# Side-chain replacements in a nanobody designed against a HicB-like antitoxin

The target is the HicB-like antitoxin of toxin-antitoxin system domain-containing protein.

Target sequence: MRYVYPCNIEGNETDGDGFTAIFPDVNGAITGGFTFKEALINAEDCLVVALSACVDCYEELPTPSPYQKGQELLTVQPVIAAQLDLYTAMREQNIGLPQLAQRLGISEDAAAPLLSLDYRTPIGQVIEAMYAVGCAPAVTEQVA

Starting nanobody (numbered sequentially, without an antibody scheme): EVQLVESGGGLVQAGGSLRLSCVASGIDISSDMLAWYRQPPGNERDWVATIGESGTLYADSVKGRFTVSRDNAKNTLYLQMNSLEPEDTATYYCWDRRNHIWGQGTLVTVSS

Predicted complex (target, then binder):
Amino acid sequence: MRYVYPCNIEGNETDGDGFTAIFPDVNGAITGGFTFKEALINAEDCLVVALSACVDCYEELPTPSPYQKGQELLTVQPVIAAQLDLYTAMREQNIGLPQLAQRLGISEDAAAPLLSLDYRTPIGQVIEAMYAVGCAPAVTEQVA
Amino acid sequence: EVQLVESGGGLVQAGGSLRLSCVASGIDISSDMLAWYRQPPGNERDWVATIGESGTLYADSVKGRFTVSRDNAKNTLYLQMNSLEPEDTATYYCWDRRNHIWGQGTLVTVSS
Repeated sequence: MRYVYPCNIEGNETDGDGFTAIFPDVNGAITGGFTFKEALINAEDCLVVALSACVDCYEELPTPSPYQKGQELLTVQPVIAAQLDLYTAMREQNIGLPQLAQRLGISEDAAAPLLSLDYRTPIGQVIEAMYAVGCAPAVTEQVA
Repeated sequence: EVQLVESGGGLVQAGGSLRLSCVASGIDISSDMLAWYRQPPGNERDWVATIGESGTLYADSVKGRFTVSRDNAKNTLYLQMNSLEPEDTATYYCWDRRNHIWGQGTLVTVSS
């Protein structure tokens, strides 16, 4: 799996304070929930939100720290991982959304979902875009 | 037609609060990742906050003071701004990341 980040989820349900989820590697990525399960679900969404801010600012993605006992390991859905692979390849070539759209022969608006980090983006379109930037998709992303 | 319309801007004294709204029409934004940006006078647009389905992220300059939220039933994104400072003076824009749609902006002026 790619884009796996450790997350600290701490708290309890008994005092009504709930749980707090913090990503040590992702500045400002703090969320929580009333239950542990709720905090975990919110943390998964928060990770995608934080990675999207990096994409929007054309910044390098944060480097995960090594696992430490007691942390949760959180990742993104496969189609989102493929979009992050595409983004990484684009950064290596110093191209942005306009240049990607031009290579694909589509408008920027039509290309925007390819970097949206949205699970609804069809993976086949992301794979096509990866080939357009000269990036071979990982084995797990080749499954339709 | 498809548009995002911001409102709630105005003149406020330092230390005050405002709540901005961004209402979508012609498109359903309930599942979209949404963001607030601001453009101070004479400067570039700066990122303020992003919200997914529930996850939020804030620029360091607004953490603890601003809260982004959404009301999917009203197709609306909100920005609650507390403890306002003169440096928060800007035109505030909402953005639908998936559809690449920006609002026209609402001006916030914070006087000392």

All structures and binding outcomes here come from computational prediction, and none has been measured.

## Variant 1: p.Leu57Trp

With p.Leu57Trp, computed binding goes down sharply. Leu57, in the nanobody's CDR2, rests against target Gly28, Ala29 and Ala50. Such small residues let a side chain approach the backbone closely, probably leaving too little room for an indole ring. The variant has no reliable docked structure, so crowding is only an inference. The starting sequence remains the working design.

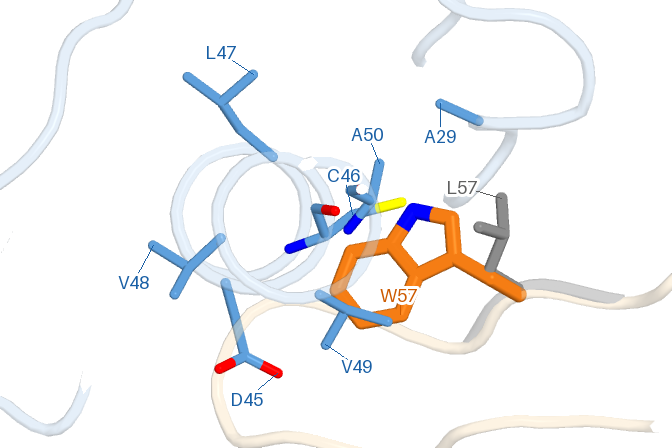
p.Leu57Trp overlaid on the earlier pose near Ala29 and Ala50, with the old side chain gray, the new one orange and target residues blue. The close-ups each come from a single predicted structure, whose polar contacts are dashed; a bond that most other predictions lack is treated as absent in the text.

## Variant 2: p.Ser31Arg/p.Glu53Arg

Computed binding goes up with p.Ser31Arg/p.Glu53Arg. Before and after, CDR1 position 31 hydrogen-bonds through its backbone to target Arg120, and CDR2 position 53 does likewise to target Asp45. These contacts do not explain the gain. Trading a negative charge for a positive one near Asp45 could help, but neither replacement is tested alone. Both enter the working design.

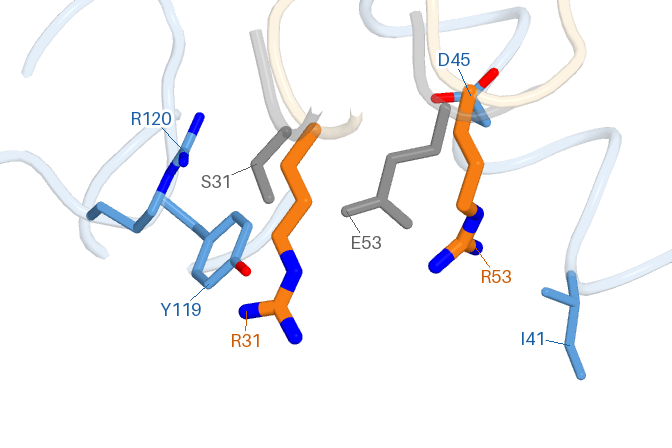
p.Ser31Arg/p.Glu53Arg beside target Asp45, Tyr119 and Arg120.

## Variant 3: p.Thr50Asp/p.Arg97Lys

The pair p.Thr50Asp/p.Arg97Lys sends computed binding far down. Thr50 in CDR2 lies against target Val49, whereas aspartate loses that contact and brings a negative charge near target Asp56.

In CDR3, Arg97 forms a salt bridge with Asp56, leans on target Ser52 and Ser116, and hydrogen-bonds to the backbone of target Leu115 and Ser116. Lysine keeps the salt bridge and bonds to Ser52 but loses the backbone bonds. Either replacement could be costly, and neither is kept.

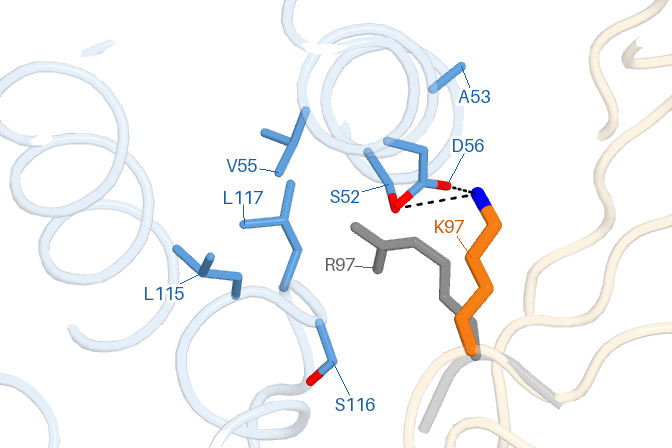
p.Arg97Lys among target Ser52, Asp56, Leu115 and Ser116.

## Variant 4: p.Arg97Val/p.Arg98Tyr

Computed binding goes down steeply for p.Arg97Val/p.Arg98Tyr, and no dependable complex emerges. In the working design, these CDR3 arginines form salt bridges with target Asp56 and Asp118, respectively. Neither new residue is charged, and valine also lacks side-chain hydrogen-bond donors. This variant cannot show which loss matters more, and both arginines stay.

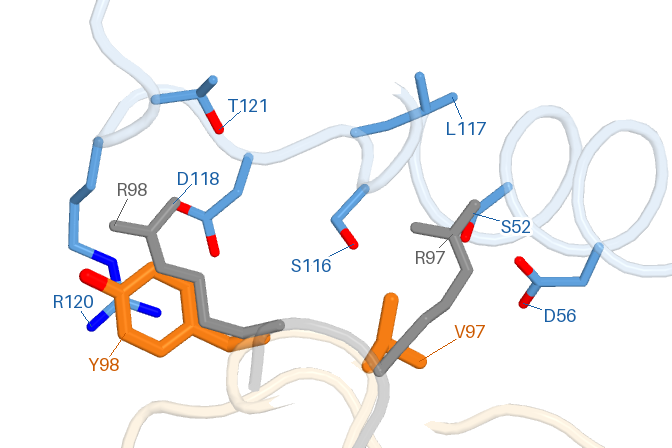
p.Arg97Val/p.Arg98Tyr near target Asp56, Ser116, Asp118 and Arg120.

## Variant 5: p.Gly55Met/p.Arg97Tyr

Combining p.Gly55Met/p.Arg97Tyr makes computed binding go down by a wide margin. Gly55 in CDR2 sits close enough to target Asp45 for a backbone hydrogen bond, so methionine may be too large there. Tyrosine at 97 cannot reproduce the salt bridge to target Asp56. With the docking uncertain, both explanations are tentative. The pair is dropped.

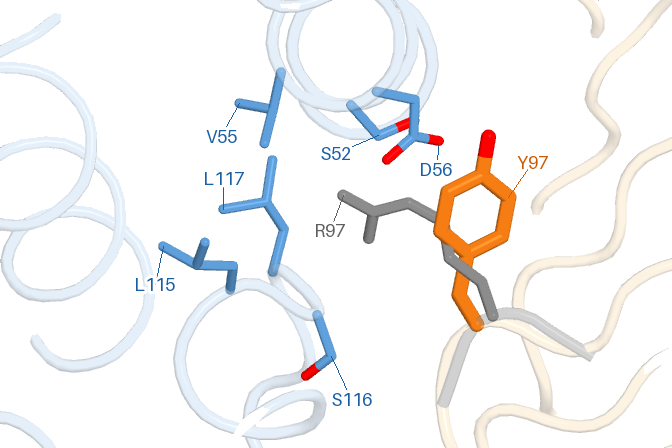
p.Arg97Tyr overlaid on the earlier pose, near target Ser52, Asp56 and Ser116.

## Variant 6: p.Asp32Ser/p.Gly52Phe

For p.Asp32Ser/p.Gly52Phe, computed binding goes down heavily. Asp32 in CDR1 forms a salt bridge with target Arg120, although it also sits near the like-charged Asp118. Serine removes that charge. Gly52 in CDR2 only grazes target Asp45 and Val49, but light contact need not mean room for a phenyl ring. No trustworthy pose is available to check either idea, and the working design stands.

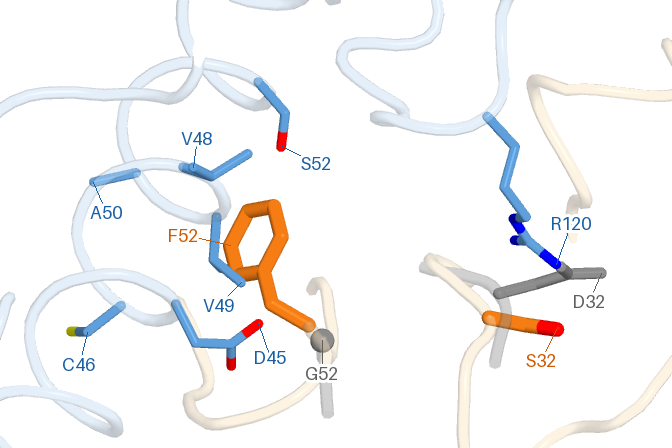
p.Asp32Ser/p.Gly52Phe placed on the earlier pose, with target Asp45, Val49 and Arg120.

## Variant 7: p.Ser54Asn/p.Arg98Gln

With p.Ser54Asn/p.Arg98Gln, computed binding goes a long way down. Ser54 in CDR2 hydrogen-bonds to target Asn42 and Asp45. Asparagine retains the Asn42 bond and the backbone bond to Asp45, but loses the side-chain bond to Asp45. Gln98 still touches target Asp118 and bonds to Ser116, without arginine's salt bridge. The cost cannot be divided between the replacements, and both are discarded.

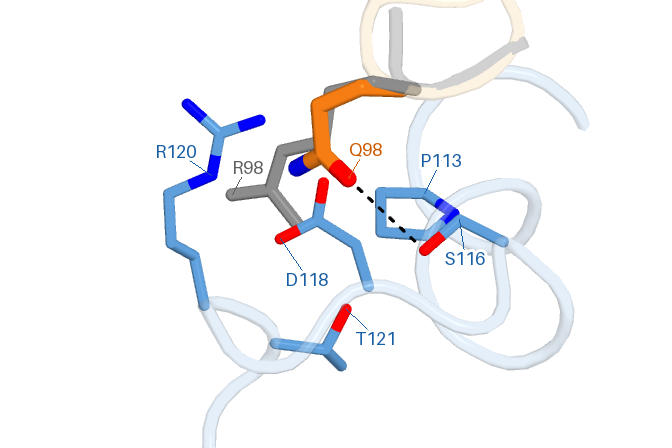
p.Arg98Gln beside target Ser116, Asp118 and Arg120.

## Variant 8: p.Leu57Trp

When p.Leu57Trp is made in the working design that carries Arg31 and Arg53, computed binding again goes down sharply. Leucine here contacts target Gly28 and Ala50, while tryptophan yields no credible placement. The same result in two backgrounds supports a size limit at this position, and leucine stays.

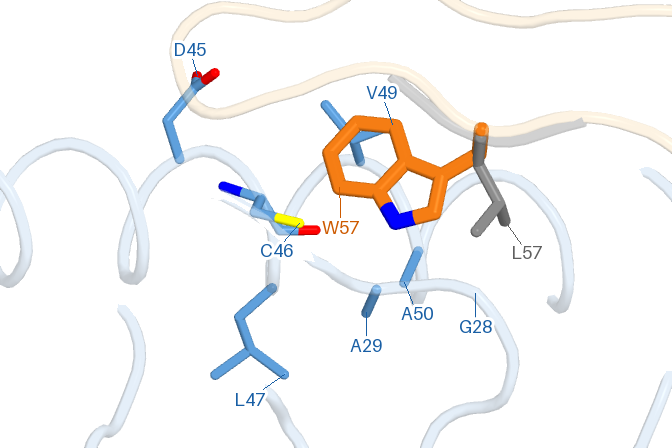
p.Leu57Trp superimposed on the earlier pose, near target Gly28, Ala29 and Ala50.

## Variant 9: p.Arg98Ser

Computed binding holds about level with p.Arg98Ser. Arg98 pairs with target Asp118 but also lies against the positively charged Arg120. Serine simply hydrogen-bonds to Asp118, so losing an attraction may be offset by losing a repulsion. Nanobody Ser54 also loses its side-chain bond to target Asp45, suggesting that this bond is not indispensable. The working design keeps Arg98.

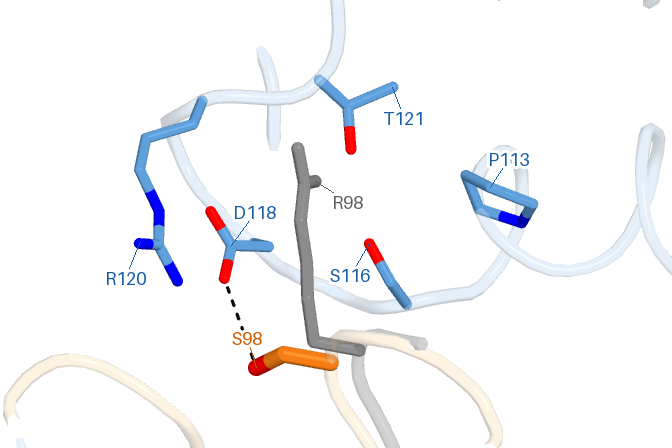
p.Arg98Ser between target Asp118 and Arg120.

## Variant 10: p.Asp32Tyr/p.Arg97Asn

The replacements p.Asp32Tyr/p.Arg97Asn take computed binding far down. Tyr32 rests on target Arg120 but cannot form aspartate's salt bridge. Asn97 hydrogen-bonds to target Ser52 and Asp56, giving up both the other salt bridge and the bonds to the Leu115 and Ser116 backbone. New contacts elsewhere, including nanobody Arg53 against target Tyr119, apparently do not compensate. Neither replacement is retained.

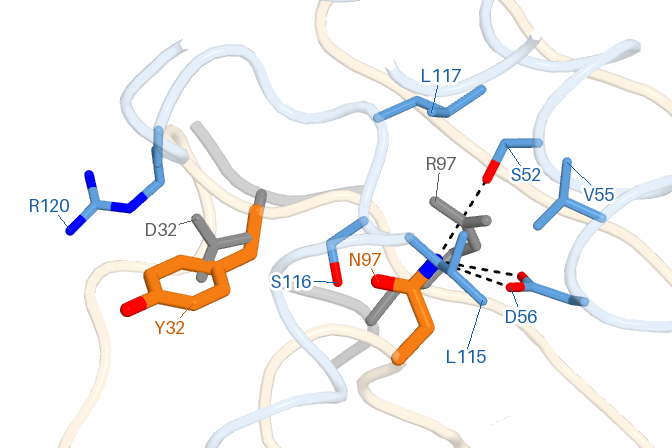
p.Asp32Tyr/p.Arg97Asn with target Ser52, Asp56 and Arg120.

## Variant 11: p.Met33Thr/p.Leu57Gly

Computed binding goes down severely with p.Met33Thr/p.Leu57Gly, and the docking becomes unreliable. Met33 in CDR1 covers Val48, Val49 and Ser52 on a target helix, while Leu57 reaches target Gly28 and Ala50. Shortening one side chain and removing the other probably strips away much of the nonpolar contact. Their separate costs are unknown, and both original residues stay.

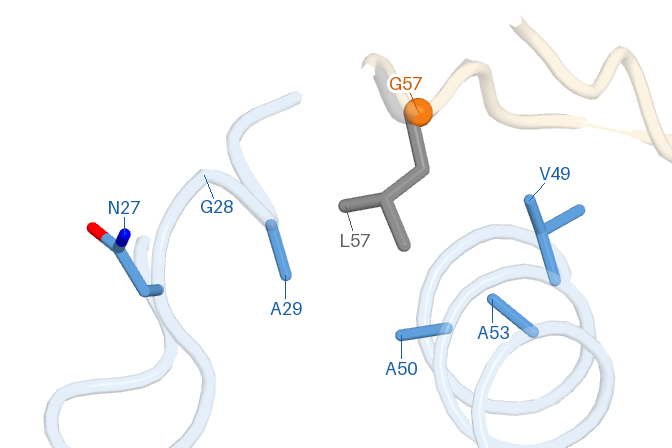
p.Leu57Gly laid over the earlier pose, near target Gly28, Ala29 and Ala50.

## Variant 12: p.Ser54Arg

On its own, p.Ser54Arg makes computed binding go down. Arginine bonds to and lies along target Asn42, and the backbone bond to Asp45 survives. However, serine's side-chain bond to Asp45 disappears and no salt bridge replaces it. That bond is also lost in variant 9 without a net penalty, so accommodating a long, flexible side chain may be part of the cost. Ser54 remains.

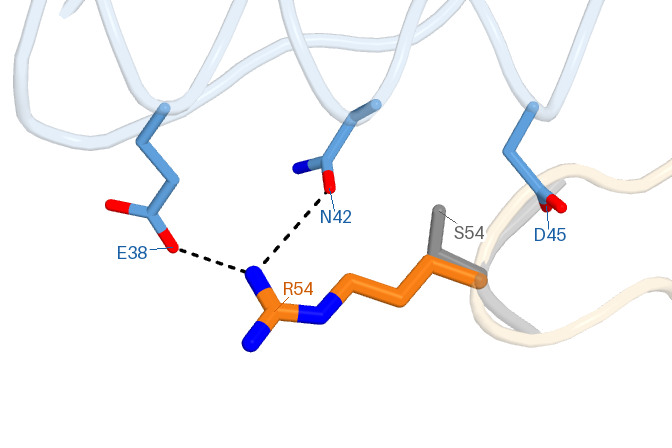
p.Ser54Arg near target Glu38, Asn42 and Asp45.

## Variant 13: p.Gly55Ser

After p.Gly55Ser, computed binding is essentially unchanged. Serine preserves glycine's backbone bond to target Asp45 and fits against Asp45 and Cys46. It adds hydrogen bonds to Asp45 and to the backbone of target Asn42 and Cys46. A small side chain seems to fit, though the new bonds may only repay the cost of taking a hydroxyl out of water. It is not carried forward.

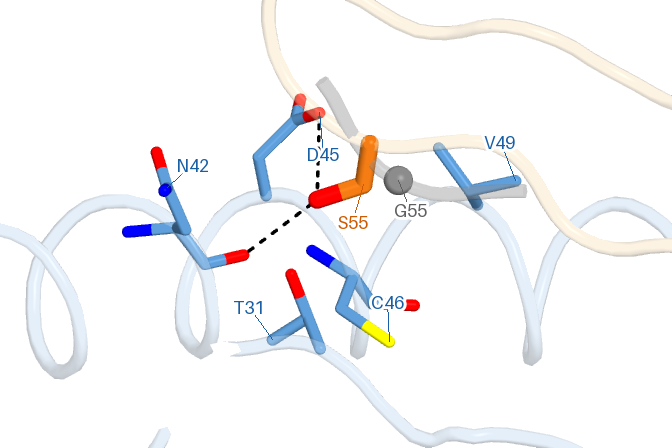
p.Gly55Ser against target Asn42, Asp45 and Cys46.

## Variant 14: p.Thr50Val

Computed binding goes down with p.Thr50Val. The two side chains are similar in shape, and both touch target Val49. Elsewhere, nanobody Arg97 loses its close packing against target Asp56. Exchanging a hydroxyl for a methyl may shift the surrounding residues, but the contacts at position 50 offer no explanation themselves. Threonine stays.

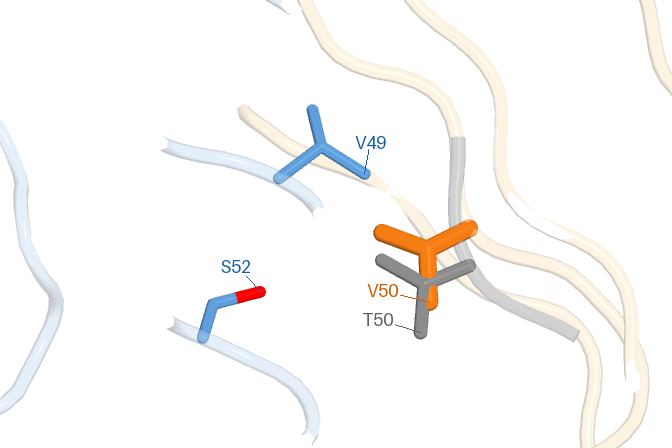
p.Thr50Val facing target Val49 and Ser52.

## Variant 15: p.Arg53Asn/p.Arg98Gln

With p.Arg53Asn/p.Arg98Gln, computed binding goes down a great deal. Asn53 keeps the backbone bond to target Asp45, and Gln98 trades the salt bridge with target Asp118 for a hydrogen bond. Nanobody Arg97 also loses its contact with target Ser52 and its bond to the Leu115 backbone, and Ser54 loses its side-chain bond to Asp45. Removing two positive charges near acidic residues, or unsettling Arg97, could account for the drop. The pair is set aside.

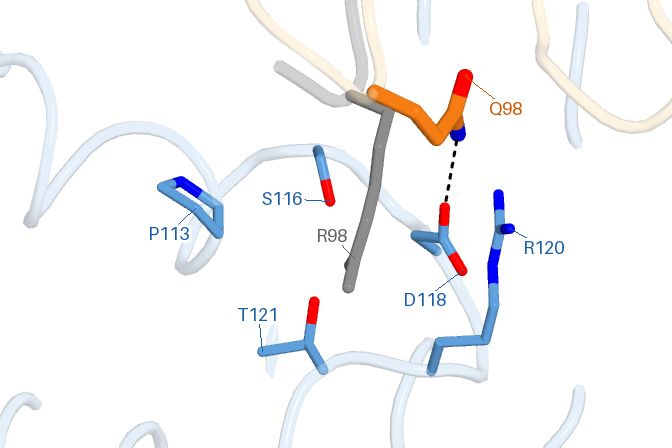
p.Arg98Gln near target Asp118, Arg120 and Thr121.

## Variant 16: p.His100Asn

The replacement p.His100Asn makes computed binding go up. His100 in CDR3 rests on target Ala112, whereas the smaller asparagine only brushes Ala112 and Asp109. A compact amide may sit more comfortably beside this helix, though these light contacts do not really explain the improvement. Asn100 joins the working design.

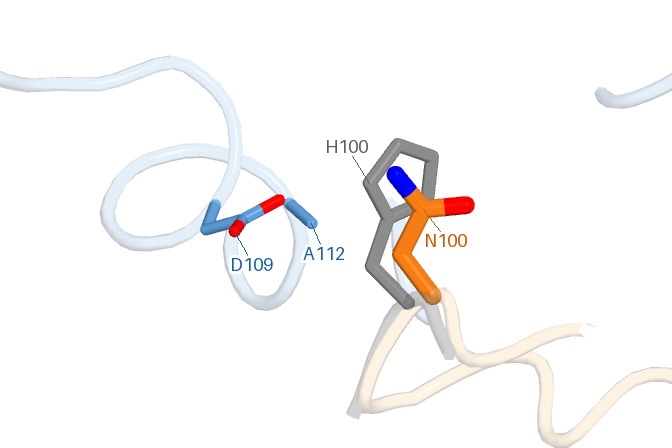
p.His100Asn beside target Asp109 and Ala112.

## Variant 17: p.Arg98Tyr

With p.Arg98Tyr alone, computed binding stays about the same. Tyrosine still lies against target Asp118 and Arg120. It gives up the Asp118 salt bridge, a contact with Ser116 and a bond to Thr121, but also removes the repulsion from Arg120. This tolerance points toward p.Arg97Val as the likelier problem in variant 4. The working design is unchanged.

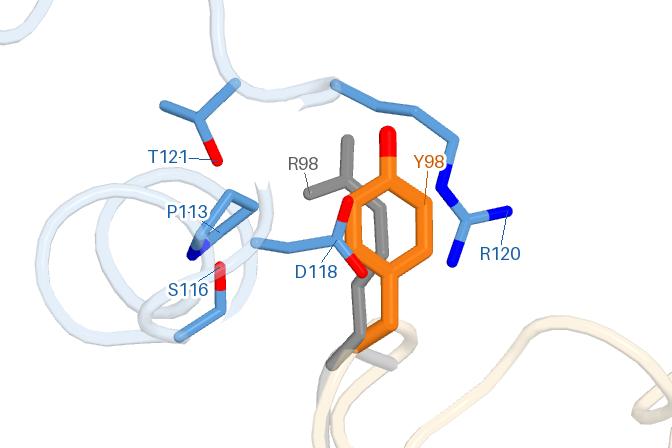
p.Arg98Tyr beside target Asp118, Arg120 and Thr121.

## Variant 18: p.Gly55Ala/p.Arg98Tyr

Computed binding goes up for p.Gly55Ala/p.Arg98Tyr. Ala55 keeps the backbone bond to target Asp45 and sets a methyl against Asp45 and Cys46. Tyr98, without arginine's salt bridge, lies against target Pro113, Asp118 and Arg120. Nanobody Trp47 gains contact with target Cys57, and Leu57 with Val49, while Arg31 loses its backbone bond to Arg120.

Since Tyr98 alone makes little difference, the gain probably comes from Ala55, by itself or together with tyrosine. Unlike serine, alanine can fill this space without burying a polar group. Both replacements are kept.

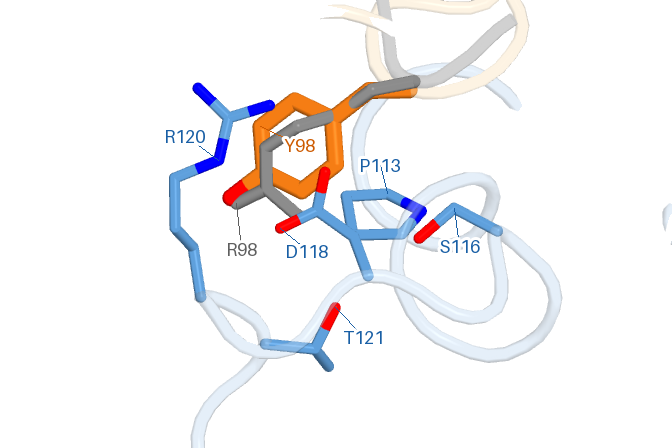
p.Arg98Tyr against target Pro113, Asp118 and Arg120.

## The resulting design and the target's preferences

The best design overall carries p.Ser31Arg/p.Glu53Arg/p.Gly55Ala/p.Arg98Tyr/p.His100Asn. Its computed binding is far above that of the starting nanobody, and its interface is confidently modelled.

Final sequence: EVQLVESGGGLVQAGGSLRLSCVASGIDISRDMLAWYRQPPGNERDWVATIGRSATLYADSVKGRFTVSRDNAKNTLYLQMNSLEPEDTATYYCWDRYNNIWGQGTLVTVSS

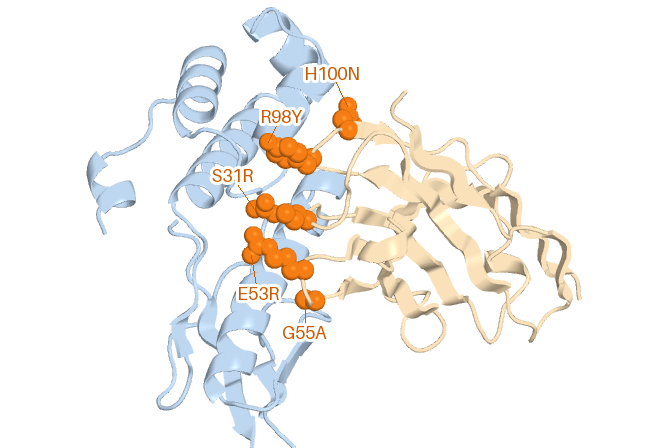
The whole final complex, with the target pale blue, the nanobody pale orange and side chains that differ from the start as orange spheres.

The predictions favor arginine at nanobody position 97, where one side chain links target Asp56 to the backbone of Leu115 and Ser116. Every variant replacing it fares much worse, although each includes a second replacement. The same caveat applies to Asp32, which pairs with target Arg120.

Along the target helix from Val48 to Cys57, the models favor keeping the packing from nanobody Met33, Thr50 and Leu57, with Trp47 and Trp95 also in contact. Near target Asn42, Asp45 and Cys46, they prefer small residues: serine at 54 and alanine at 55. Arginines at 31 and 53 help as a pair. Position 98 tolerates arginine, serine or tyrosine. At 100, asparagine is preferred to histidine, and in the final model it hydrogen-bonds to target Asp109.

The clearest things to avoid are tryptophan at 57, arginine at 54 and valine at 50, each of which lowers predicted binding on its own. Paired replacements also argue, less firmly, against bulk at 52 or 55, a negative charge at 50, glutamine at 98, and trimming Met33 and Leu57 together.